Nanobody substitutions against a DNA ligase BRCT domain

The surface covered by the binder spanned helices, strands and connecting loops of the BRCT domain of DNA ligase from Mycoplasmopsis pulmonis. The binder was a 115-residue nanobody with three binding loops, CDR1 to CDR3. All structures and binding outcomes were computed, not measured in an assay.

Target sequence: IQSTKLENKTFLITGTLEKPRDFYKNLIIQNGGIISSSISKKLDYLIVGQNPGSKEKKAMELNIKIIDEEFLKKMLE

Starting binder: QLQLVESGGGLVQAGGSMRLSCAASRNSFIGAMGWHRQAPGKQRELVAKIVLKWTKYADSVKGRFTISRDNTKNTVYLQMNSLKVEDTAVYYCAALNYEDFRTYWGQGTQVTVSS

The predicted pose of the binder on its target:
Amino acid sequence: IQSTKLENKTFLITGTLEKPRDFYKNLIIQNGGIISSSISKKLDYLIVGQNPGSKEKKAMELNIKIIDEEFLKKMLE
Amino acid sequence: QLQLVESGGGLVQAGGSMRLSCAASRNSFIGAMGWHRQAPGKQRELVAKIVLKWTKYADSVKGRFTISRDNTKNTVYLQMNSLKVEDTAVYYCAALNYEDFRTYWGQGTQVTVSS
């Protein structure tokens, strides 16, 4: 664990980001975050890359916080 | 402290149009922004929300209201068309501040739609 900046926060990645998805998953875990396997009311953040998929719409419906790669980087500064 | 300043409210006749604006006090990483409203004696309700490219509208305003955002100014707009008397309420701007992960509210602006 590199830090606790993301401790107790759950994340799901959707779409294509600048680096491979595993890079971001490992970054999140190293900072105390938890990777979710599915979208649900218990998910804290949906990280959106390039993807017109339905997960963004479901996140809006469930009031899940939607962020992008830039926001994730800001959380770790 | 993040501060939100609404403007553009007032009195309008039914069938008319009005545009609300809400500006954040500083250029920070603001996430979702949106509008809620509260009529006298009623609970505050979501009107419209925008985050990244995605928007959500209350059913009662779909097709009549449009939310938009200027990210360079941290400003969100609500274009309200075909206004009805039941749209009368105090409209509150809301924003998620990415620096502290808290939702901040404006002071509200009165919109009154007369028949």
């Amino acid at each position: 664990i590199q830090s606790t900046k993301l401790e107790n926060k759950t994340f799901l990645i959707t779409g294509t980001l600048e680096k491979p998805r595993d890079f971001y998953k490992n970054l999140i875990i190293q900072n105390g975050g938890i990777i979710s396997s599915s979208i649900s009311k218990k998910l804290d953040y949906l990280i959106v890359g390039q993807n017109p998929g339905s997960k963004e719409k479901k996140a809006m419906e469930l009031n899940i916080k939607i962020i992008d790669e830039e926001f994730l980087k800001k959380m770790l500064e | 402290q993040l501060q939100l300043v609404e403007s553009g409210g007032g009195l309008v006749q039914a069938g008319g149009s009005m545009r609300l604006s809400c500006a954040a006090s500083r250029n920070s990483f603001i996430g979702a922004m949106g509008w809620h409203r509260q009529a006298p004696g009623k609970q505050r309700e979501l009107v419209a929300k925008i985050v990244l490219k995605w928007t959500k509208y209350a059913d009662s305003v779909k097709g009549r209201f449009t939310i938009s955002r200027d990210n360079t100014k941290n400003t969100v707009y609500l274009q309200m068309n075909s206004l009805k008397v039941e749209d009368t309420a105090v409209y509150y701007c809301a924003a998620l501040n990415y620096e502290d992960f808290r939702t901040y509210w404006g002071q509200g602006t009165q919109v009154t739609v007369s028949s």

Residues were numbered sequentially along each chain, without an antibody scheme. Each mutant was made from, and compared with, the best design so far, called the template.

(1) E99->L altered CDR3 of the starting binder, which could not be placed reliably enough to assign contacts. Predicted binding by the mutant surpassed that of the start, and it became the template. L99 rested against target M75, a nonpolar neighbor that probably suited leucine better than a charged glutamate.

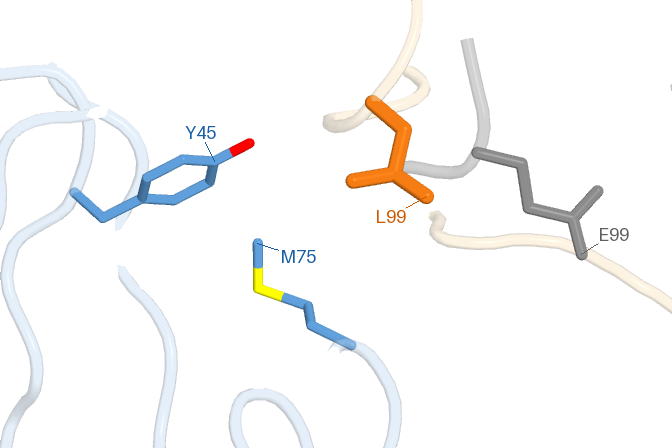
Overlay of E99->L near target Y45 and M75, with the old side chain gray, the new one orange and target residues blue. Throughout, dashed lines are the polar contacts of just the one model drawn; a bond that most other predictions lack is treated as absent in the text.

(2) Y98->F removed the hydroxyl from a CDR3 tyrosine that lay against target Y45, K65, I67 and F71. Its backbone hydrogen-bonded to Y45, and its side chain to the backbone of target I66. The result was far poorer predicted binding. No reliable complex emerged, suggesting that this template depended on the hydroxyl's bond.

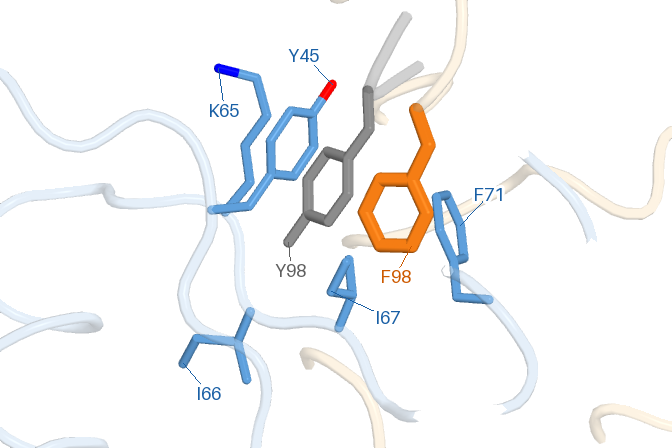
Overlay of Y98->F among target Y45, K65, I66, I67 and F71.

(3) F29->Y added a hydroxyl to the CDR1 ring that contacted target F71 and K74. It left the binder predicted to hold the target far less tightly. The mutant had no dependable placement, possibly because burying a polar group beside F71 was costly.

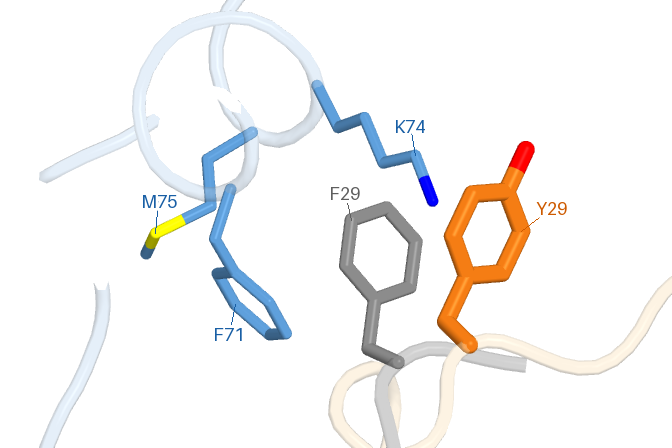
Overlay of F29->Y beside target F71, K74 and M75.

(4) D100->L replaced a CDR3 aspartate that had no consistent target contact. For predicted binding, the substitution was beneficial, and it was retained. L100 found no steady partner either, while binder Y98 lost its packing against target Y45 and its hydrogen bond to I66. These contacts did not explain the gain.

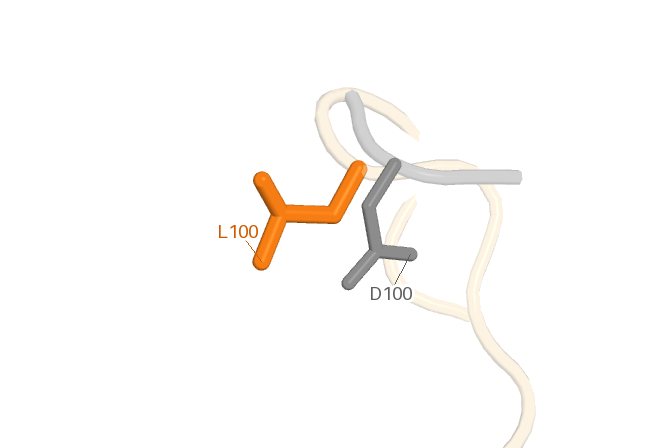
The D100->L substitution in the binder.

(5) A32->Y enlarged a CDR1 residue with no lasting contact with the target. Introducing it sharply lowered predicted binding. The binding mode became uncertain, perhaps because the bulky ring crowded the binder's own loops.

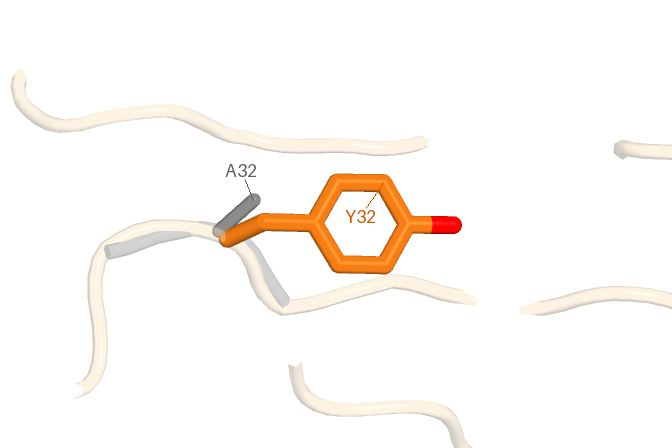
Overlay of A32->Y in the binder.

(6) W54->Y reduced the size of a CDR2 aromatic residue that lay across target V48, P52, E56, M60 and I66. The mutant's computed binding exceeded the template's, and Y54 was carried forward. It touched only E56, M60 and I66, so broader contact was not necessarily better; the smaller ring may have fitted more comfortably.

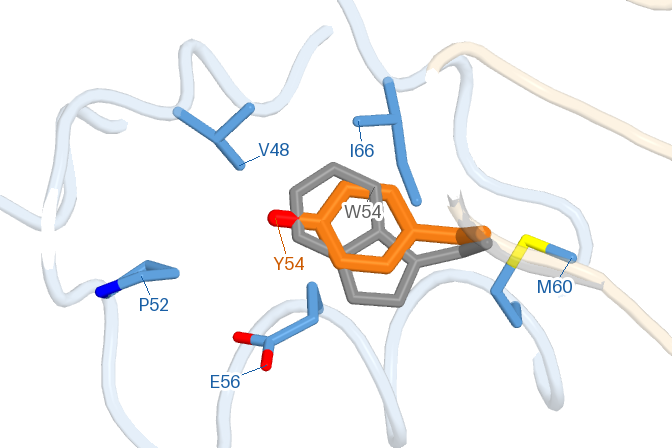
W54->Y with target V48, P52, E56, M60 and I66.

(7) F29->D put an acid in place of the ring then touching target F71, K74 and M75. The outcome was poorer predicted binding. D29 formed a salt bridge with K74, and binder L99 and F101 gained contacts with target M75 and K65, respectively. These apparently did not repay the lost aromatic packing.

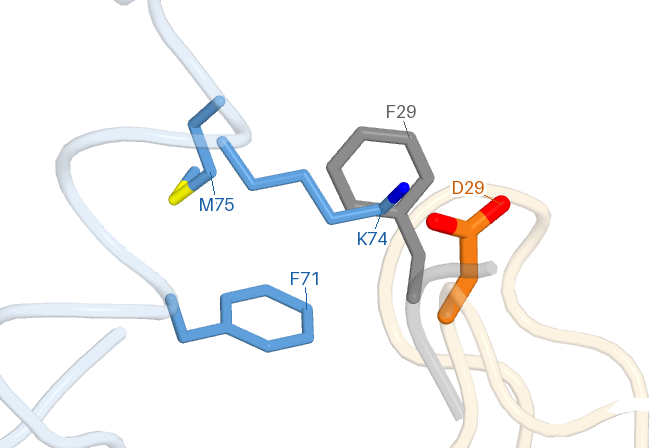
F29->D beside target F71, K74 and M75.

(8) Y54->A removed the ring that covered target E56, M60 and I66. The binder was expected to hold less tightly as a result. A54 still touched E56 and M60 but no longer reached I66. Although binder L52 picked up I66 and binder F101 met target K65, a methyl group probably filled the site too sparsely.

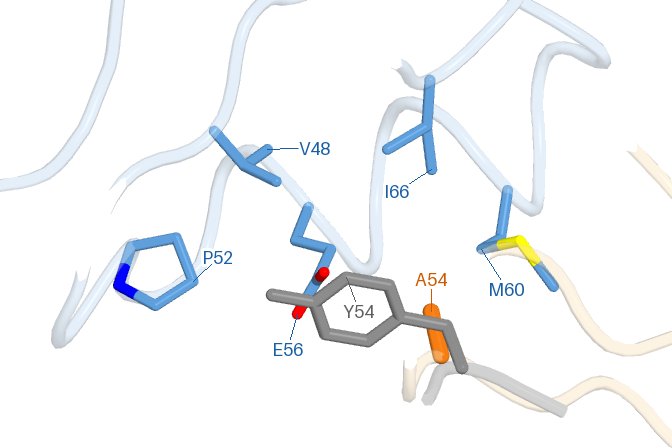
Y54->A with target V48, P52, E56, M60 and I66.

(9) K49->F replaced a CDR2 lysine that leaned on target M60 and hydrogen-bonded to target N63. For modelled binding, this was very harmful. No trustworthy arrangement was found. Phenylalanine could not supply the hydrogen bond, and its rigid ring may have fitted poorly where a flexible chain had been.

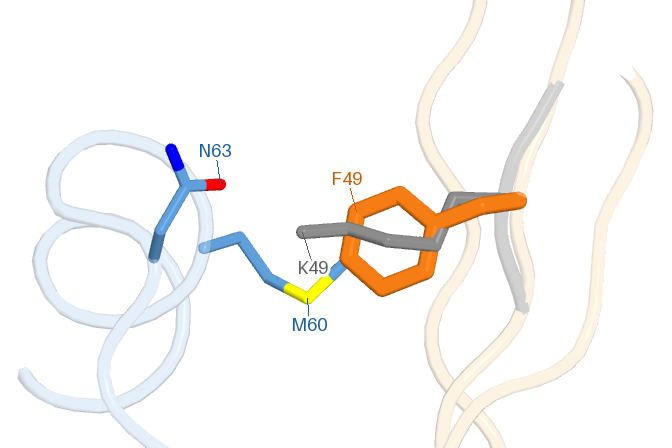
Overlay of K49->F near target M60 and N63.

(10) L99->D placed an acid where leucine now only grazed target Y45 and M75. Its introduction lowered predicted binding. D99 merely brushed target K9, although binder Y54 gained target V48 and binder Y98 recovered its Y45 packing and I66 hydrogen bond. Together with the starting glutamate, this suggested that acids suited position 99 less well than leucine.

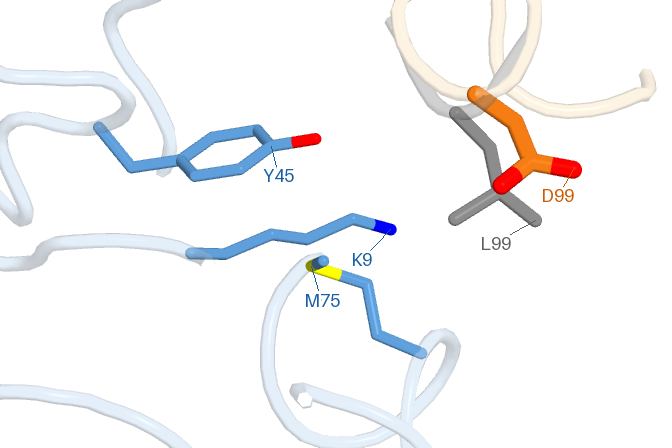
L99->D near target K9, Y45 and M75.

(11) Y54->R exchanged the ring on target E56, M60 and I66 for a long, positively charged side chain. Predicted binding fell far behind that of the template. The mutant could not be positioned with confidence. Any attraction to E56 was probably outweighed by placing charge against nonpolar M60 and I66.

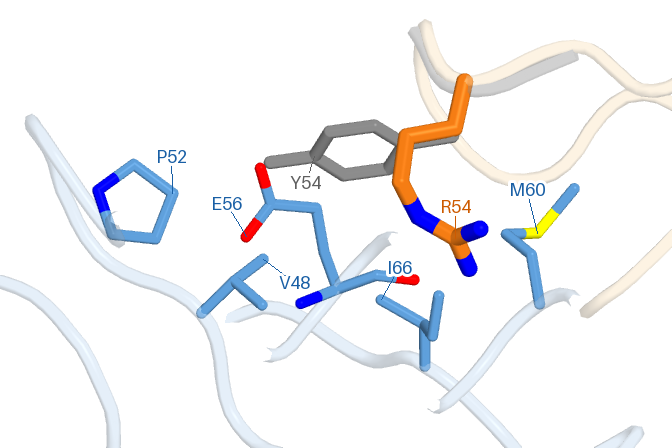
Overlay of Y54->R with target V48, P52, E56, M60 and I66.

(12) V51->F enlarged a CDR2 residue seated against target M60 and I66. The net effect was much weaker computed binding. No well-defined complex remained, plausibly because a space that accommodated valine was too tight for a ring.

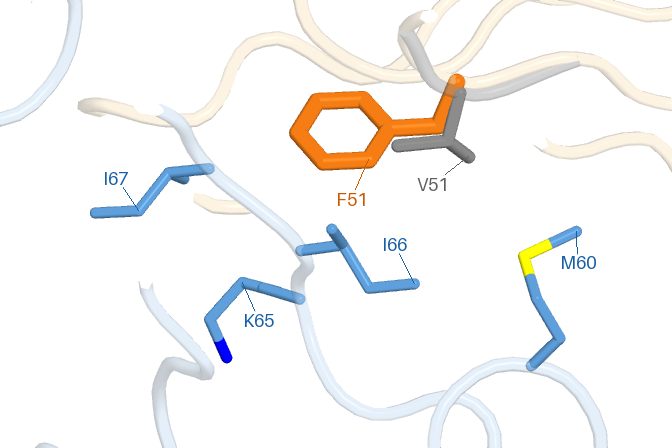
Overlay of V51->F near target M60, K65, I66 and I67.

(13) F29->R substituted a basic side chain for the ring on target F71, K74 and M75. It left the binder with a far looser predicted hold. Its placement was unreliable. Arginine probably sacrificed the aromatic packing and repelled K74, which would explain a larger loss than with aspartate.

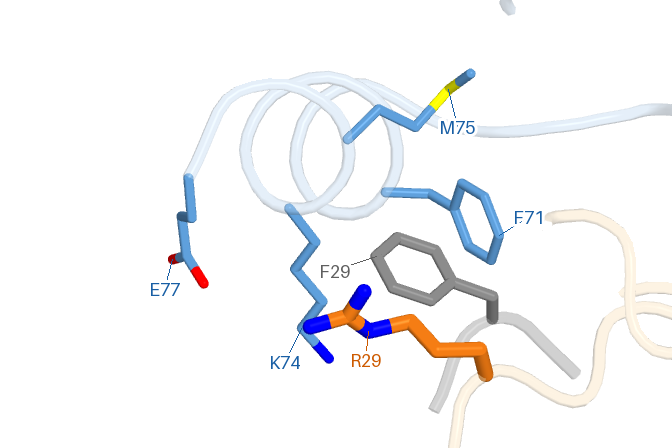
F29->R beside target F71, K74, M75 and E77.

(14) Y54->F took the hydroxyl off the ring contacting target E56, M60 and I66. For predicted binding, this made little difference, and the template kept Y54. F54 preserved those contacts and added target V48, suggesting that the six-membered ring mattered more than the hydroxyl.

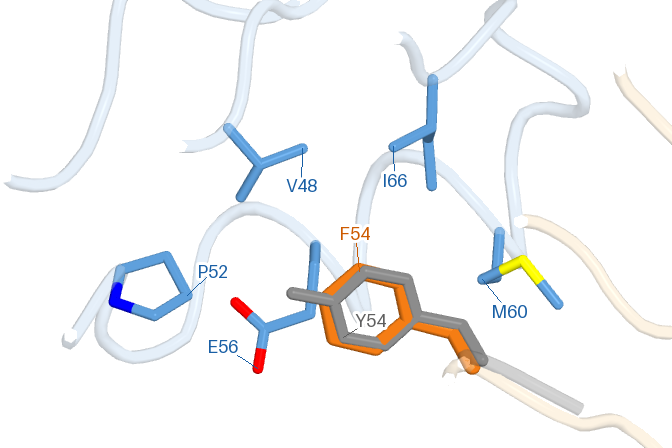
Y54->F with target V48, P52, E56, M60 and I66.

(15) I30->Y changed a CDR1 residue in marginal contact with target F71. Introducing the tyrosine reduced modelled binding. Y30 had no stable target partner, and neighboring F29 lost target K74 and M75, although binder L99 and F101 gained target F71 and K65, respectively. The larger residue may have shifted CDR1.

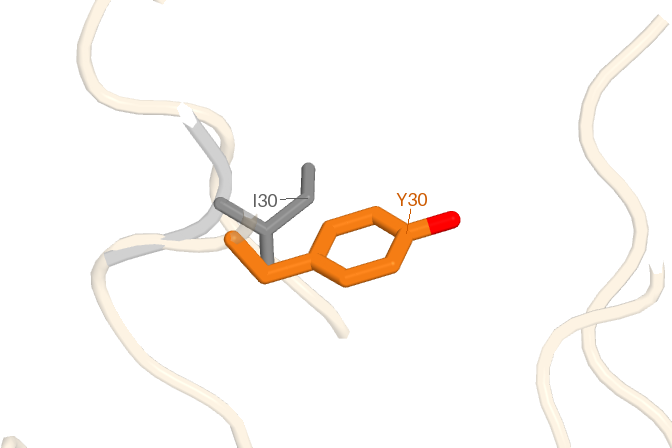
The I30->Y substitution in the binder.

(16) Y98->F was repeated on the current template, where the tyrosine touched target K65, I67 and F71 and made a backbone hydrogen bond to Y45. The mutant outperformed the template in predicted binding and replaced it. F98 kept all these contacts, and binder L52 gained target I66. Unlike in mutant 2, the hydroxyl had no bond to I66 to lose, so its removal may have spared the burial of an unpaired polar group.

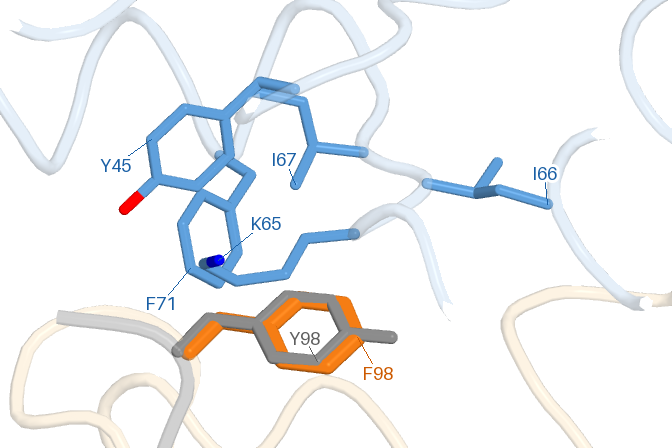
Y98->F among target Y45, K65, I66, I67 and F71.

(17) L96->E put a charge at a CDR3 position without persistent target contact. The result was greatly improved predicted binding, and the substitution was kept. E96 made no steady contact itself, but binder K56 gained a hydrogen bond to the backbone of target M60, and binder F101 settled against target K9 and D44. The effect was probably indirect, perhaps through a change in loop shape.

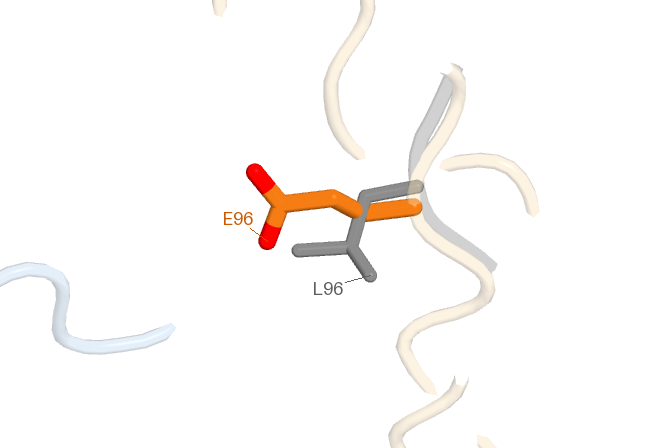
The L96->E substitution in the binder.

Mutant 17 was the best design overall, combining W54->Y, L96->E, Y98->F, E99->L and D100->L. Its interface was confidently modelled, and its predicted binding far exceeded that of the start.

Final binder: QLQLVESGGGLVQAGGSMRLSCAASRNSFIGAMGWHRQAPGKQRELVAKIVLKYTKYADSVKGRFTISRDNTKNTVYLQMNSLKVEDTAVYYCAAENFLLFRTYWGQGTQVTVSS

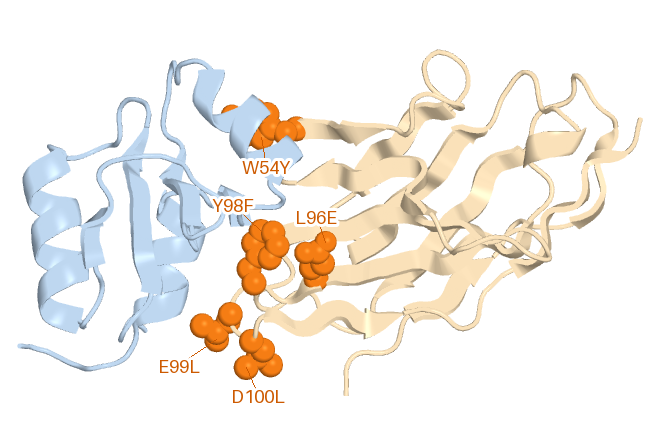
The final complex, with the target pale blue, the binder pale orange and side chains that differ from the start as orange spheres.

The predictions favored mainly nonpolar packing from all three binder loops. In CDR1, position 29 did best with phenylalanine against target F71, K74 and M75. In CDR2, a compact V51 and a single ring at position 54, tyrosine or phenylalanine, covered target M60 and I66, with L52 along target I66 to D68. Binder K49 and K56 added hydrogen bonds to target N63 and the M60 backbone. In CDR3, an aromatic residue at 98 lay on target K65, I67 and F71, with phenylalanine preferred only in the template where tyrosine's bond to I66 was absent. Binder L99 met target M75, and F101 covered target K9, D44, Y45 and K65. E96 and L100 were favored despite lacking steady target contacts.

The predictions disfavored a hydroxyl or charge at binder position 29, acids at 99, and alanine, arginine or tryptophan at 54. They also disfavored the aromatic replacements tried at 30, 32, 49 and 51.